# Side-chain replacements in a minibinder against an ArnR1-like winged helix protein

A lone aspartate supplies the only acidic side chain in a binding site rich in tyrosine and phenylalanine. The site belongs to the target, an ArnR1-like winged helix-turn-helix domain-containing protein from Bacillota. All structures here are computed, and every statement about binding is a prediction drawn from them rather than a measurement.

Target sequence: MVNQFPLQGDIIFDAKPDAVPYNYRISYKVSQLCLIMYICGWGTSCSLIKLHMISFALLSQKNMDNLLEFSDKTNESVVVRFDPAVNRALTYAVAYGFVVQQQNGNYKLTDQGKNFAERIKLAGDLMVTEIRELTDLSKRLTESRIKELTEIWRDRHAED

Starting binder sequence: SKSPLEVLLEFLERATAEHDRLVREEGLSPEEAAARLSPRVQEALREFKRQASIVDLFRVLIHGKVNVPPEFFEVIFEFIRGWN

Computed backbone of the complex, before any changes:
């Protein structure tokens, strides 16, 4: 038996029905992703996986607590669920000129995207709870920590 | 006296209801109904832009709770791309 401590990152495509109308999902997700990159990204840059992990964490306090513990290494388990709405919203954010995909595949805010995120924060009435939670998370979830997770995930796939 | 945000929200509600009517009662496809309404949607967005910011547009889209037809998203998207 070699698997004595499972790093329990479950990767699930979230297909659950969403009560939020389609236009809310795209507009909300574009704003959310810009805020994630602005507050939690190093140099306003995030990997796709980081964007998914933080977006999922924002859905509930339980998810955010799990992500914080994973980030701080007080828990080696994290639940990660990929929502196709994130990928669609990135397509729109690139088309709006808020985001660019870098050569390494990471997503980064343009100057327009930084200005947009800043104006949302200064408005004071948009996504206030999300901004507070992202500010508490800050840069504690690192790309290095995420790489550790993906290395374990690749190793498990290679055994299949 | 209604704010620009309320004016746009009410317009989107009416346009959504008319889209549904065109599909249900006149037998148009959702795409045909959206195409018929597109000039009116663009005009409403243009008037909104005269009085409001892109953040205000996102405020309407996020807080307004209007179930806008997916086909209208392309019209709104094109408008956002040309906002500058």

The 84-residue minibinder meets the target through helices 3 and 4 and the loop between them. Helix 3 lies against target S27, V30 and F116, and its R59 forms a salt bridge with the aspartate, target D125. Helix 4 covers target Y92 and Y96. Each mutant is built on and compared with the reference, the best design up to that point.

## V68I

Binder V68, in the loop, only grazes target N23. With isoleucine in its place, the modelled interaction gets stronger. I68 rests against N23 and forms a backbone hydrogen bond to it, while helix 3 gains contacts with target Y24, F98 and I120. The larger side chain may settle the loop and help seat the adjoining helix. This mutant becomes the reference.

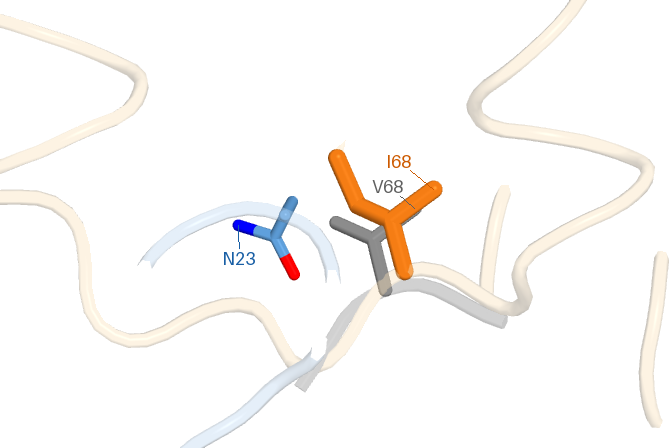
V68I beside target N23, with the old side chain in gray, the new one in orange and the target in blue. Only one of the repeated predictions is pictured each time, with dashes for its possible hydrogen bonds; only those that persist from model to model count as bonds in the text.

## I62S+E74G

Binder I62 on helix 3 nestles against target Y24, S27 and Y28, and binder E74 on helix 4 hydrogen-bonds to target Y92. When they become serine and glycine, predicted affinity falls sharply. The mutant cannot be placed reliably on the target, so its contacts are unknown. Lost nonpolar bulk and a more flexible helix are both plausible causes.

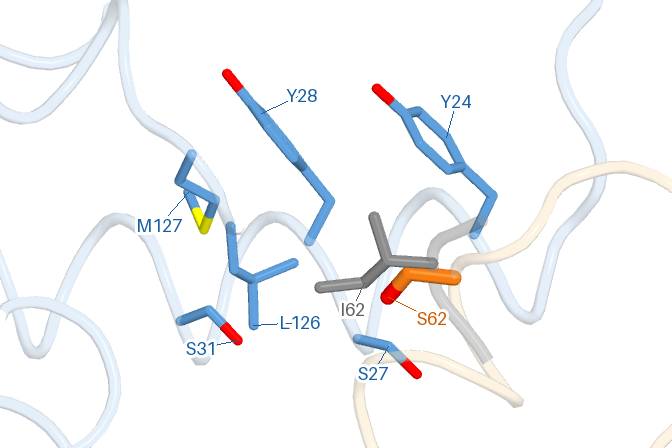
I62S, laid onto the reference pose, near target Y24, S27, Y28 and L126.

## R81K

Lysine replaces binder R81, a helix 4 residue that brushes target A95 and Y96. The mutant is predicted to bind worse. K81 lies closer against both residues and binder N84 gains a hydrogen bond to target Q112, but binder F58 loses target F98. That loss may outweigh the peripheral gains.

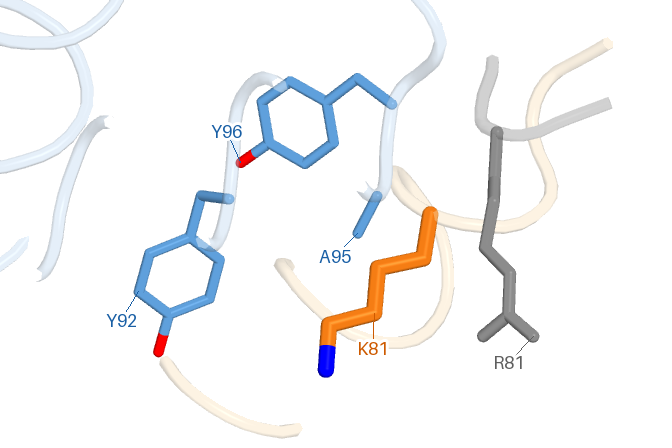
R81K beside target Y92, A95 and Y96.

## F72L+R81K

The same lysine is now paired with leucine in place of binder F72, a helix 4 residue with no lasting target contact. This mutant scores far above the reference, and both replacements are carried forward. L72 also lacks a steady partner, while K81 leans on target A95. Since R81K alone is unfavorable, the gain appears to depend on F72L, at least alongside lysine. The contacts do not explain it, though packing within the binder may change.

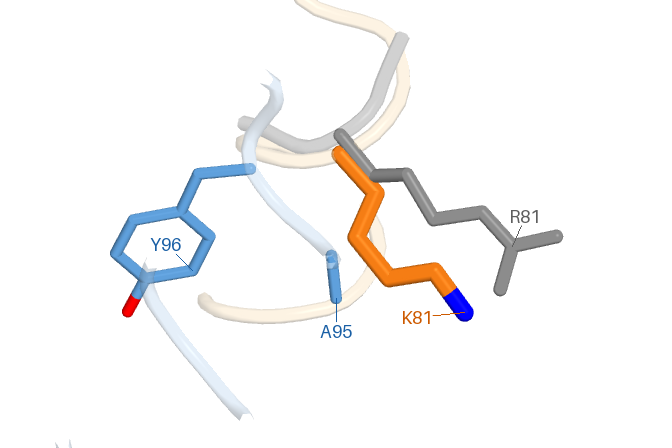
R81K in the double mutant, with target A95 and Y96.

## L61G+H63W

On helix 3, binder L61 contacts target S27 and binder H63 contacts target L126. Glycine and tryptophan at these positions make the modelled interaction much weaker. W63 still meets target L126, but G61 only skims target Y24 and S27. The binder shifts, gaining contacts with target F98 and R119 while its loop loses the backbone hydrogen bonds to target N23. Either replacement could be responsible.

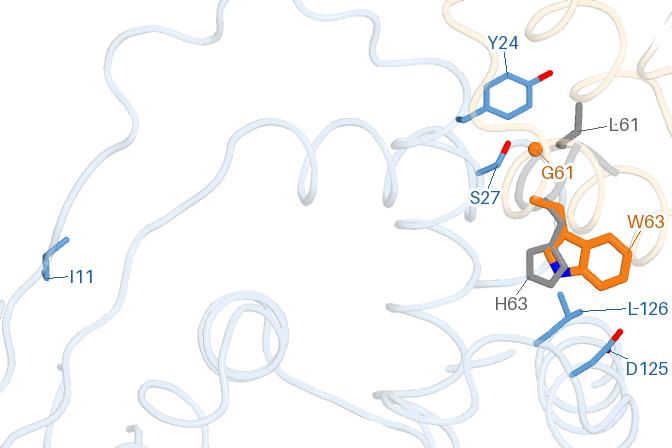
L61G+H63W with target Y24, S27, D125 and L126.

## P70L

Binder P70, early in helix 4, sits against target Y22. The leucine mutant is predicted to bind far worse. L70 makes only glancing contact with target Y92, binder F73 loses target Y22, and binder F58 loses target Y96. Proline's constrained backbone probably helps orient the helix as it leaves the loop.

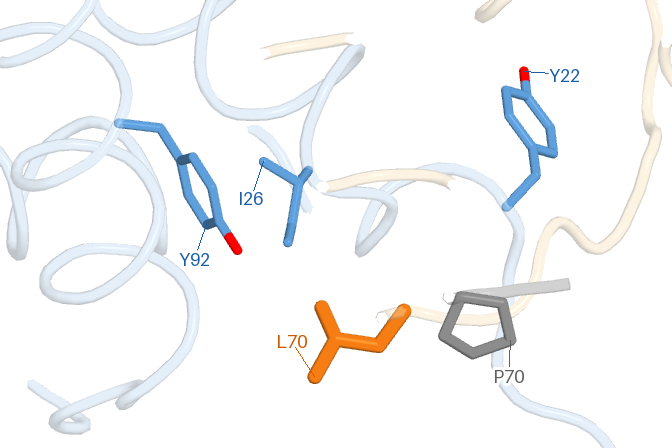
P70L among target Y22, I26 and Y92.

## L61I

Binder L61, which rests on target S27, is exchanged for its isomer isoleucine. Predicted affinity falls steeply. I61 makes a backbone hydrogen bond to S27 in place of the packing, and contacts with target A95 and I120 disappear elsewhere. Branching next to the backbone may fit this helical position less well than leucine's shape does.

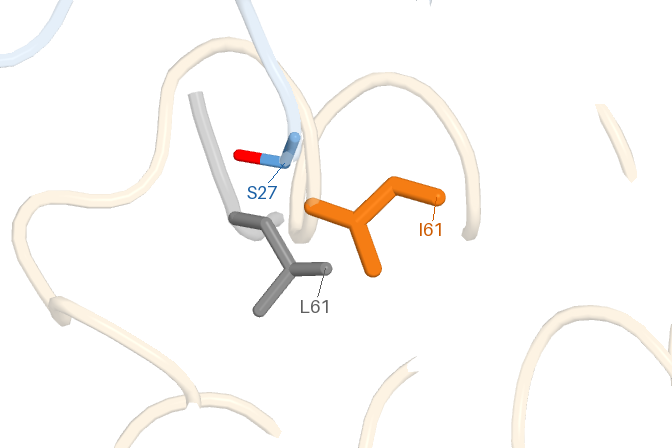
L61I beside target S27.

## I62V

Valine shortens binder I62 by one carbon where it meets target Y24, S27 and Y28. The mutant scores far below the reference. V62 keeps the same partners, and binder E74 even gains packing against target Y92, so the contacts offer no clear explanation. The smaller side chain may fill the space beside the tyrosines less completely.

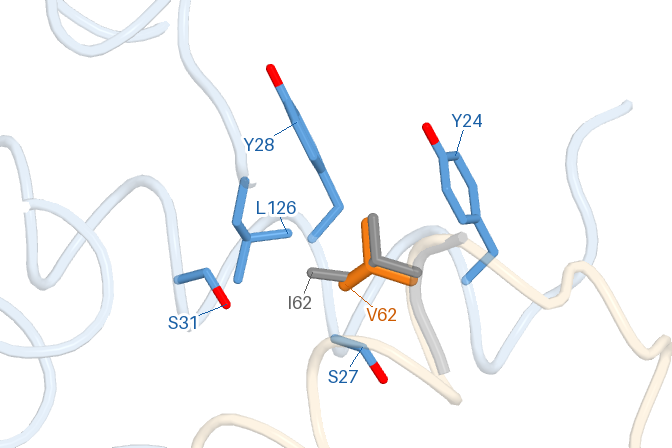
I62V with target Y24, S27, Y28, S31 and L126.

## N67H

In the loop, binder N67 lies against target P21. Histidine here leaves predicted affinity essentially unchanged, and the reference is kept. H67 maintains the contact, and binder S53 gains a hydrogen bond to target R119. Either polar, largely neutral side chain seems able to rest on the proline ring.

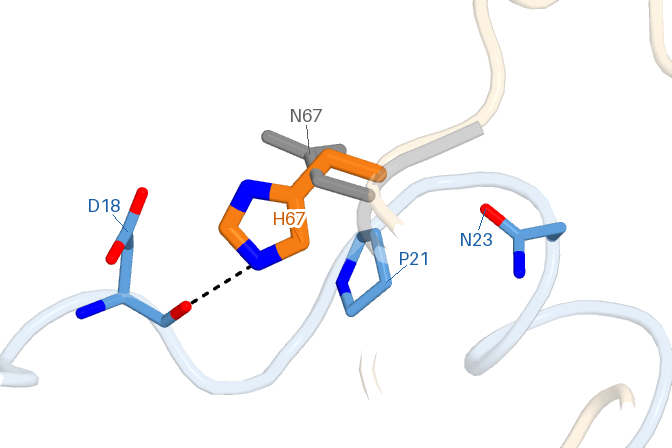
N67H near target D18, P21 and N23.

## N67E

Glutamate brings a negative charge to binder position 67, where asparagine touches target P21. The modelled interaction gets much weaker. E67 still touches P21, leaving the result unexplained by contacts. The charge may carry an electrostatic or desolvation cost in this particular background.

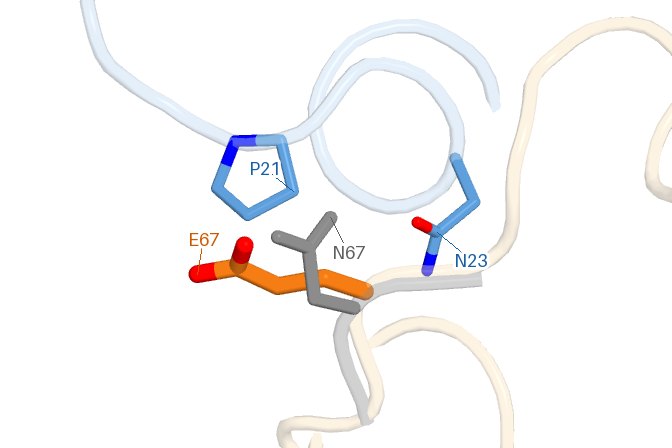
N67E beside target P21 and N23.

## K65E+N67R

Binder K65, a loop residue without a consistent target partner, becomes glutamate, while binder N67, on target P21, becomes arginine. The pair is predicted to bind far worse. R67 leaves P21 and only brushes target V20, and binder V55 loses target R119. Rearranged charges may disturb the loop, but neither replacement is isolated.

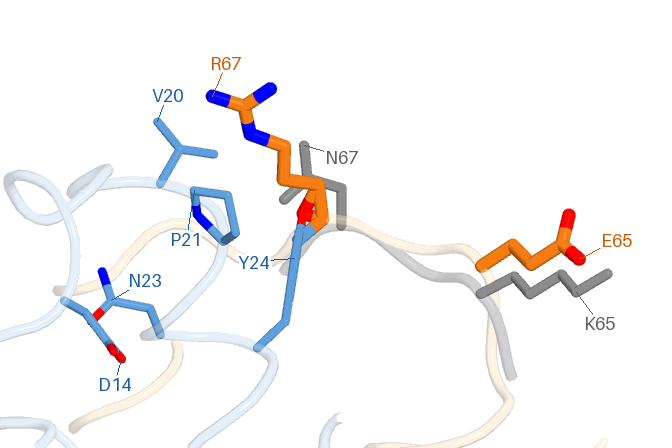
K65E+N67R with target D14, V20, P21, N23 and Y24.

## F77S

Serine replaces binder F77, whose ring on helix 4 covers target Y92, A95 and Y96. Predicted affinity rises, and the mutant becomes the reference. S77 still contacts both tyrosines and adds a hydrogen bond to target Y96. Binder L61 gains a backbone hydrogen bond to target N23, and binder I62 and E74 settle against target L126 and Y92, respectively. A small polar residue may let both helices seat more closely.

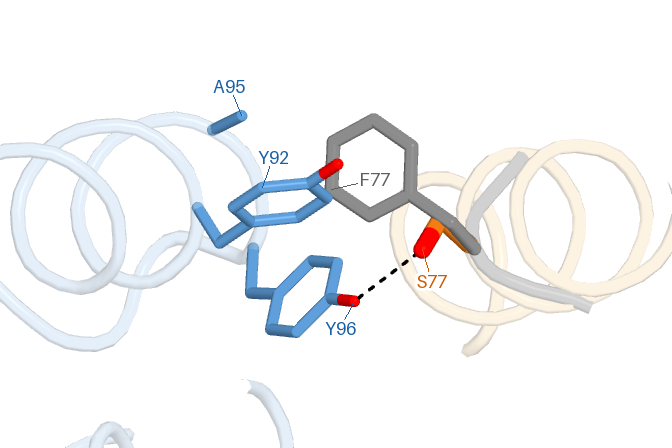
F77S against target Y92, A95 and Y96.

## N67E+N84Q

Glutamate again replaces binder N67 on target P21, now with glutamine for the terminal binder N84, which grazes target Q112. The mutant scores about level with the reference and is not retained. Both positions keep their contacts. The earlier penalty for N67E therefore seems to depend on context, with either S77 or Q84 possibly offsetting it.

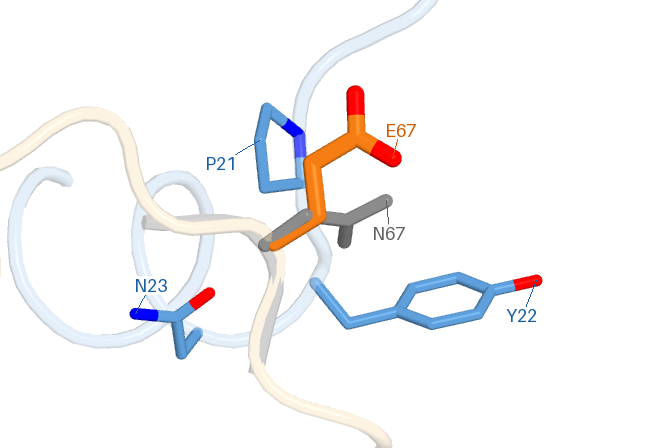
N67E in the double mutant, near target P21, Y22 and N23.

## I54D

Binder I54 on helix 3 lightly touches target F98, F116 and R119. With aspartate there, the modelled interaction is about as strong as before, and the reference stands. D54 forms a salt bridge with target R119, but the binder adopts a different pose. The new ion pair may only repay the costs of desolvation and rearrangement.

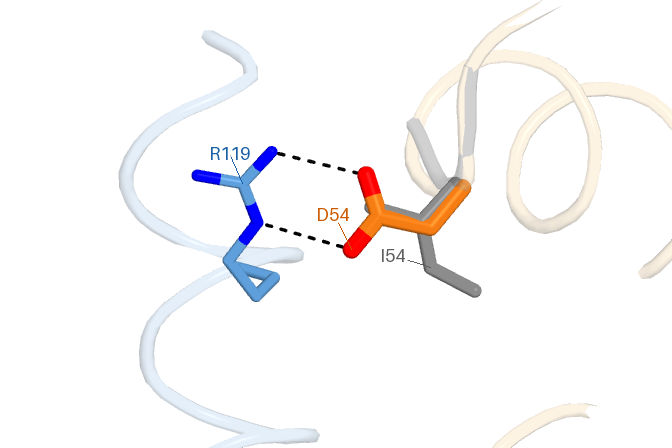
I54D beside target R119, with the old binder laid onto the new pose.

## F58L

Leucine replaces binder F58, which reaches from helix 3 to target S27, V30, Y96, F98 and F116. Predicted affinity falls by a wide margin. L58 contacts target S27, S31 and I120 but none of the aromatic residues, and binder V55 loses target F116 and I120. Despite some gains at the edges, the pocket appears to need a broad, flat ring.

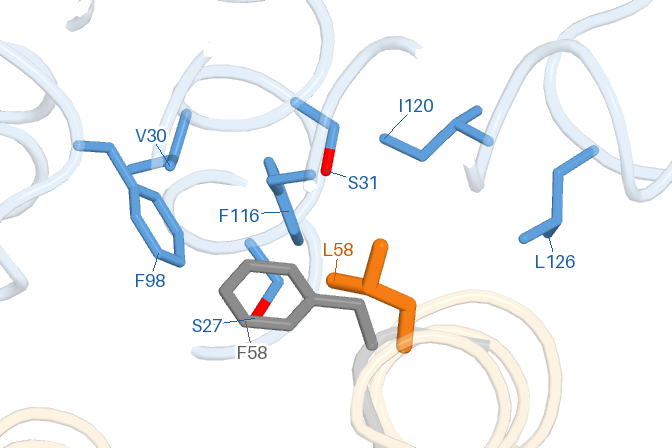
F58L among target S27, V30, S31, F98, F116 and I120.

## E74H

Binder E74 both lies against target Y92 and hydrogen-bonds to it. The histidine mutant is predicted to bind about equally well and is not carried forward. H74 has no persistent partner, and binder F73 also loses target Y92. These contacts apparently contribute little net benefit, perhaps because water competes for the hydrogen bond.

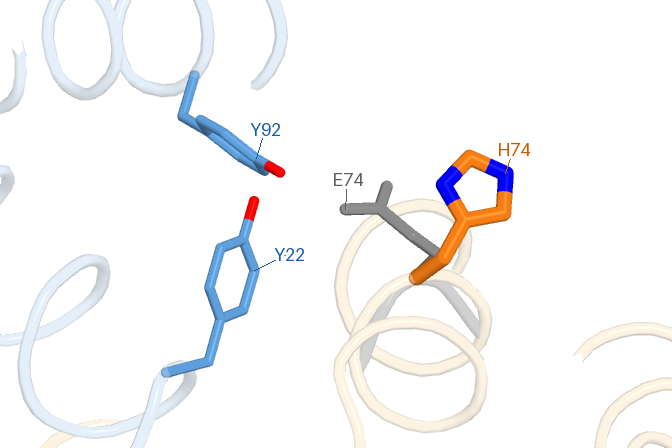
E74H near target Y22 and Y92.

## V55I

Isoleucine adds a carbon to binder V55, which sits on helix 3 against target F116, R119 and I120. Predicted affinity holds steady, so valine stays. I55 keeps the first two partners but loses target I120, and binder R59 takes over from binder I62 in contacting target L126. The extra bulk seems to be absorbed by small adjustments.

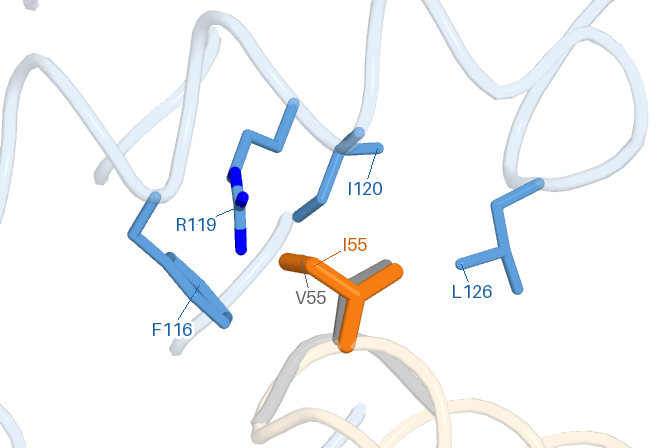
V55I with target F116, R119, I120 and L126.

## F58V

Binder F58, enclosed by target S27, V30, Y96, F98 and F116, is replaced by valine. The mutant scores below the reference. V58 retains only target F116, and binder V55 again loses target F116 and I120. As with leucine, an underfilled pocket is the likely cause, although the contacts do not show why the smaller valine costs less.

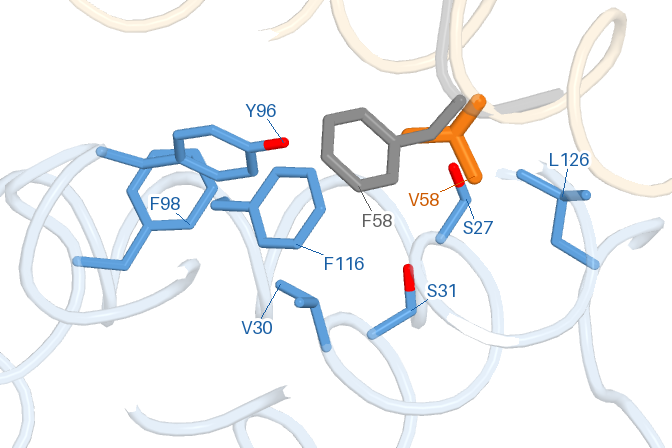
F58V among target S27, V30, Y96, F98 and F116.

## V68I+F72L+F77S+R81K

The best design overall is the reference established by F77S, which carries these four replacements. It is predicted to bind far better than the starting design, and its interface is modelled with confidence.

Final binder sequence: SKSPLEVLLEFLERATAEHDRLVREEGLSPEEAAARLSPRVQEALREFKRQASIVDLFRVLIHGKVNIPPELFEVISEFIKGWN

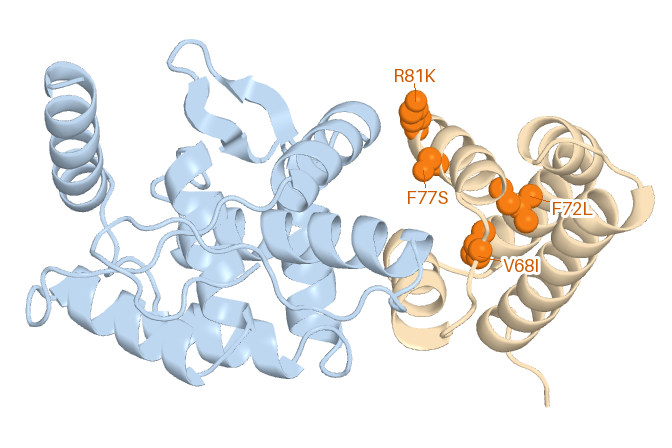
The whole final complex, with the target in pale blue, the binder in pale orange and side chains that differ from the start as orange spheres.

Against this target, the predictions favor a closely fitted nonpolar face on helix 3. Binder F58 fills the pocket lined by target Y96, F98 and F116, binder L61 rests on target S27, and binder I62 lies beside target Y24 and Y28. Binder position 55 accepts valine or isoleucine. Binder R59 pairs with target D125, although no mutant tests its contribution.

In the loop and helix 4, the models favor backbone hydrogen bonds to target N23, with isoleucine at binder position 68 and proline at 70. They prefer serine to phenylalanine at binder position 77, next to target Y96, and favor leucine at binder position 72 when lysine occupies 81.

The predictions argue against removing the ring at binder position 58, shortening 62, altering the branching at 61 or giving up the proline at 70. Charge at 67 is a risk that depends on background. Shape appears to matter most: an added salt bridge or a lost hydrogen bond can leave predicted affinity unchanged, whereas one carbon removed from the central helix can lower it greatly.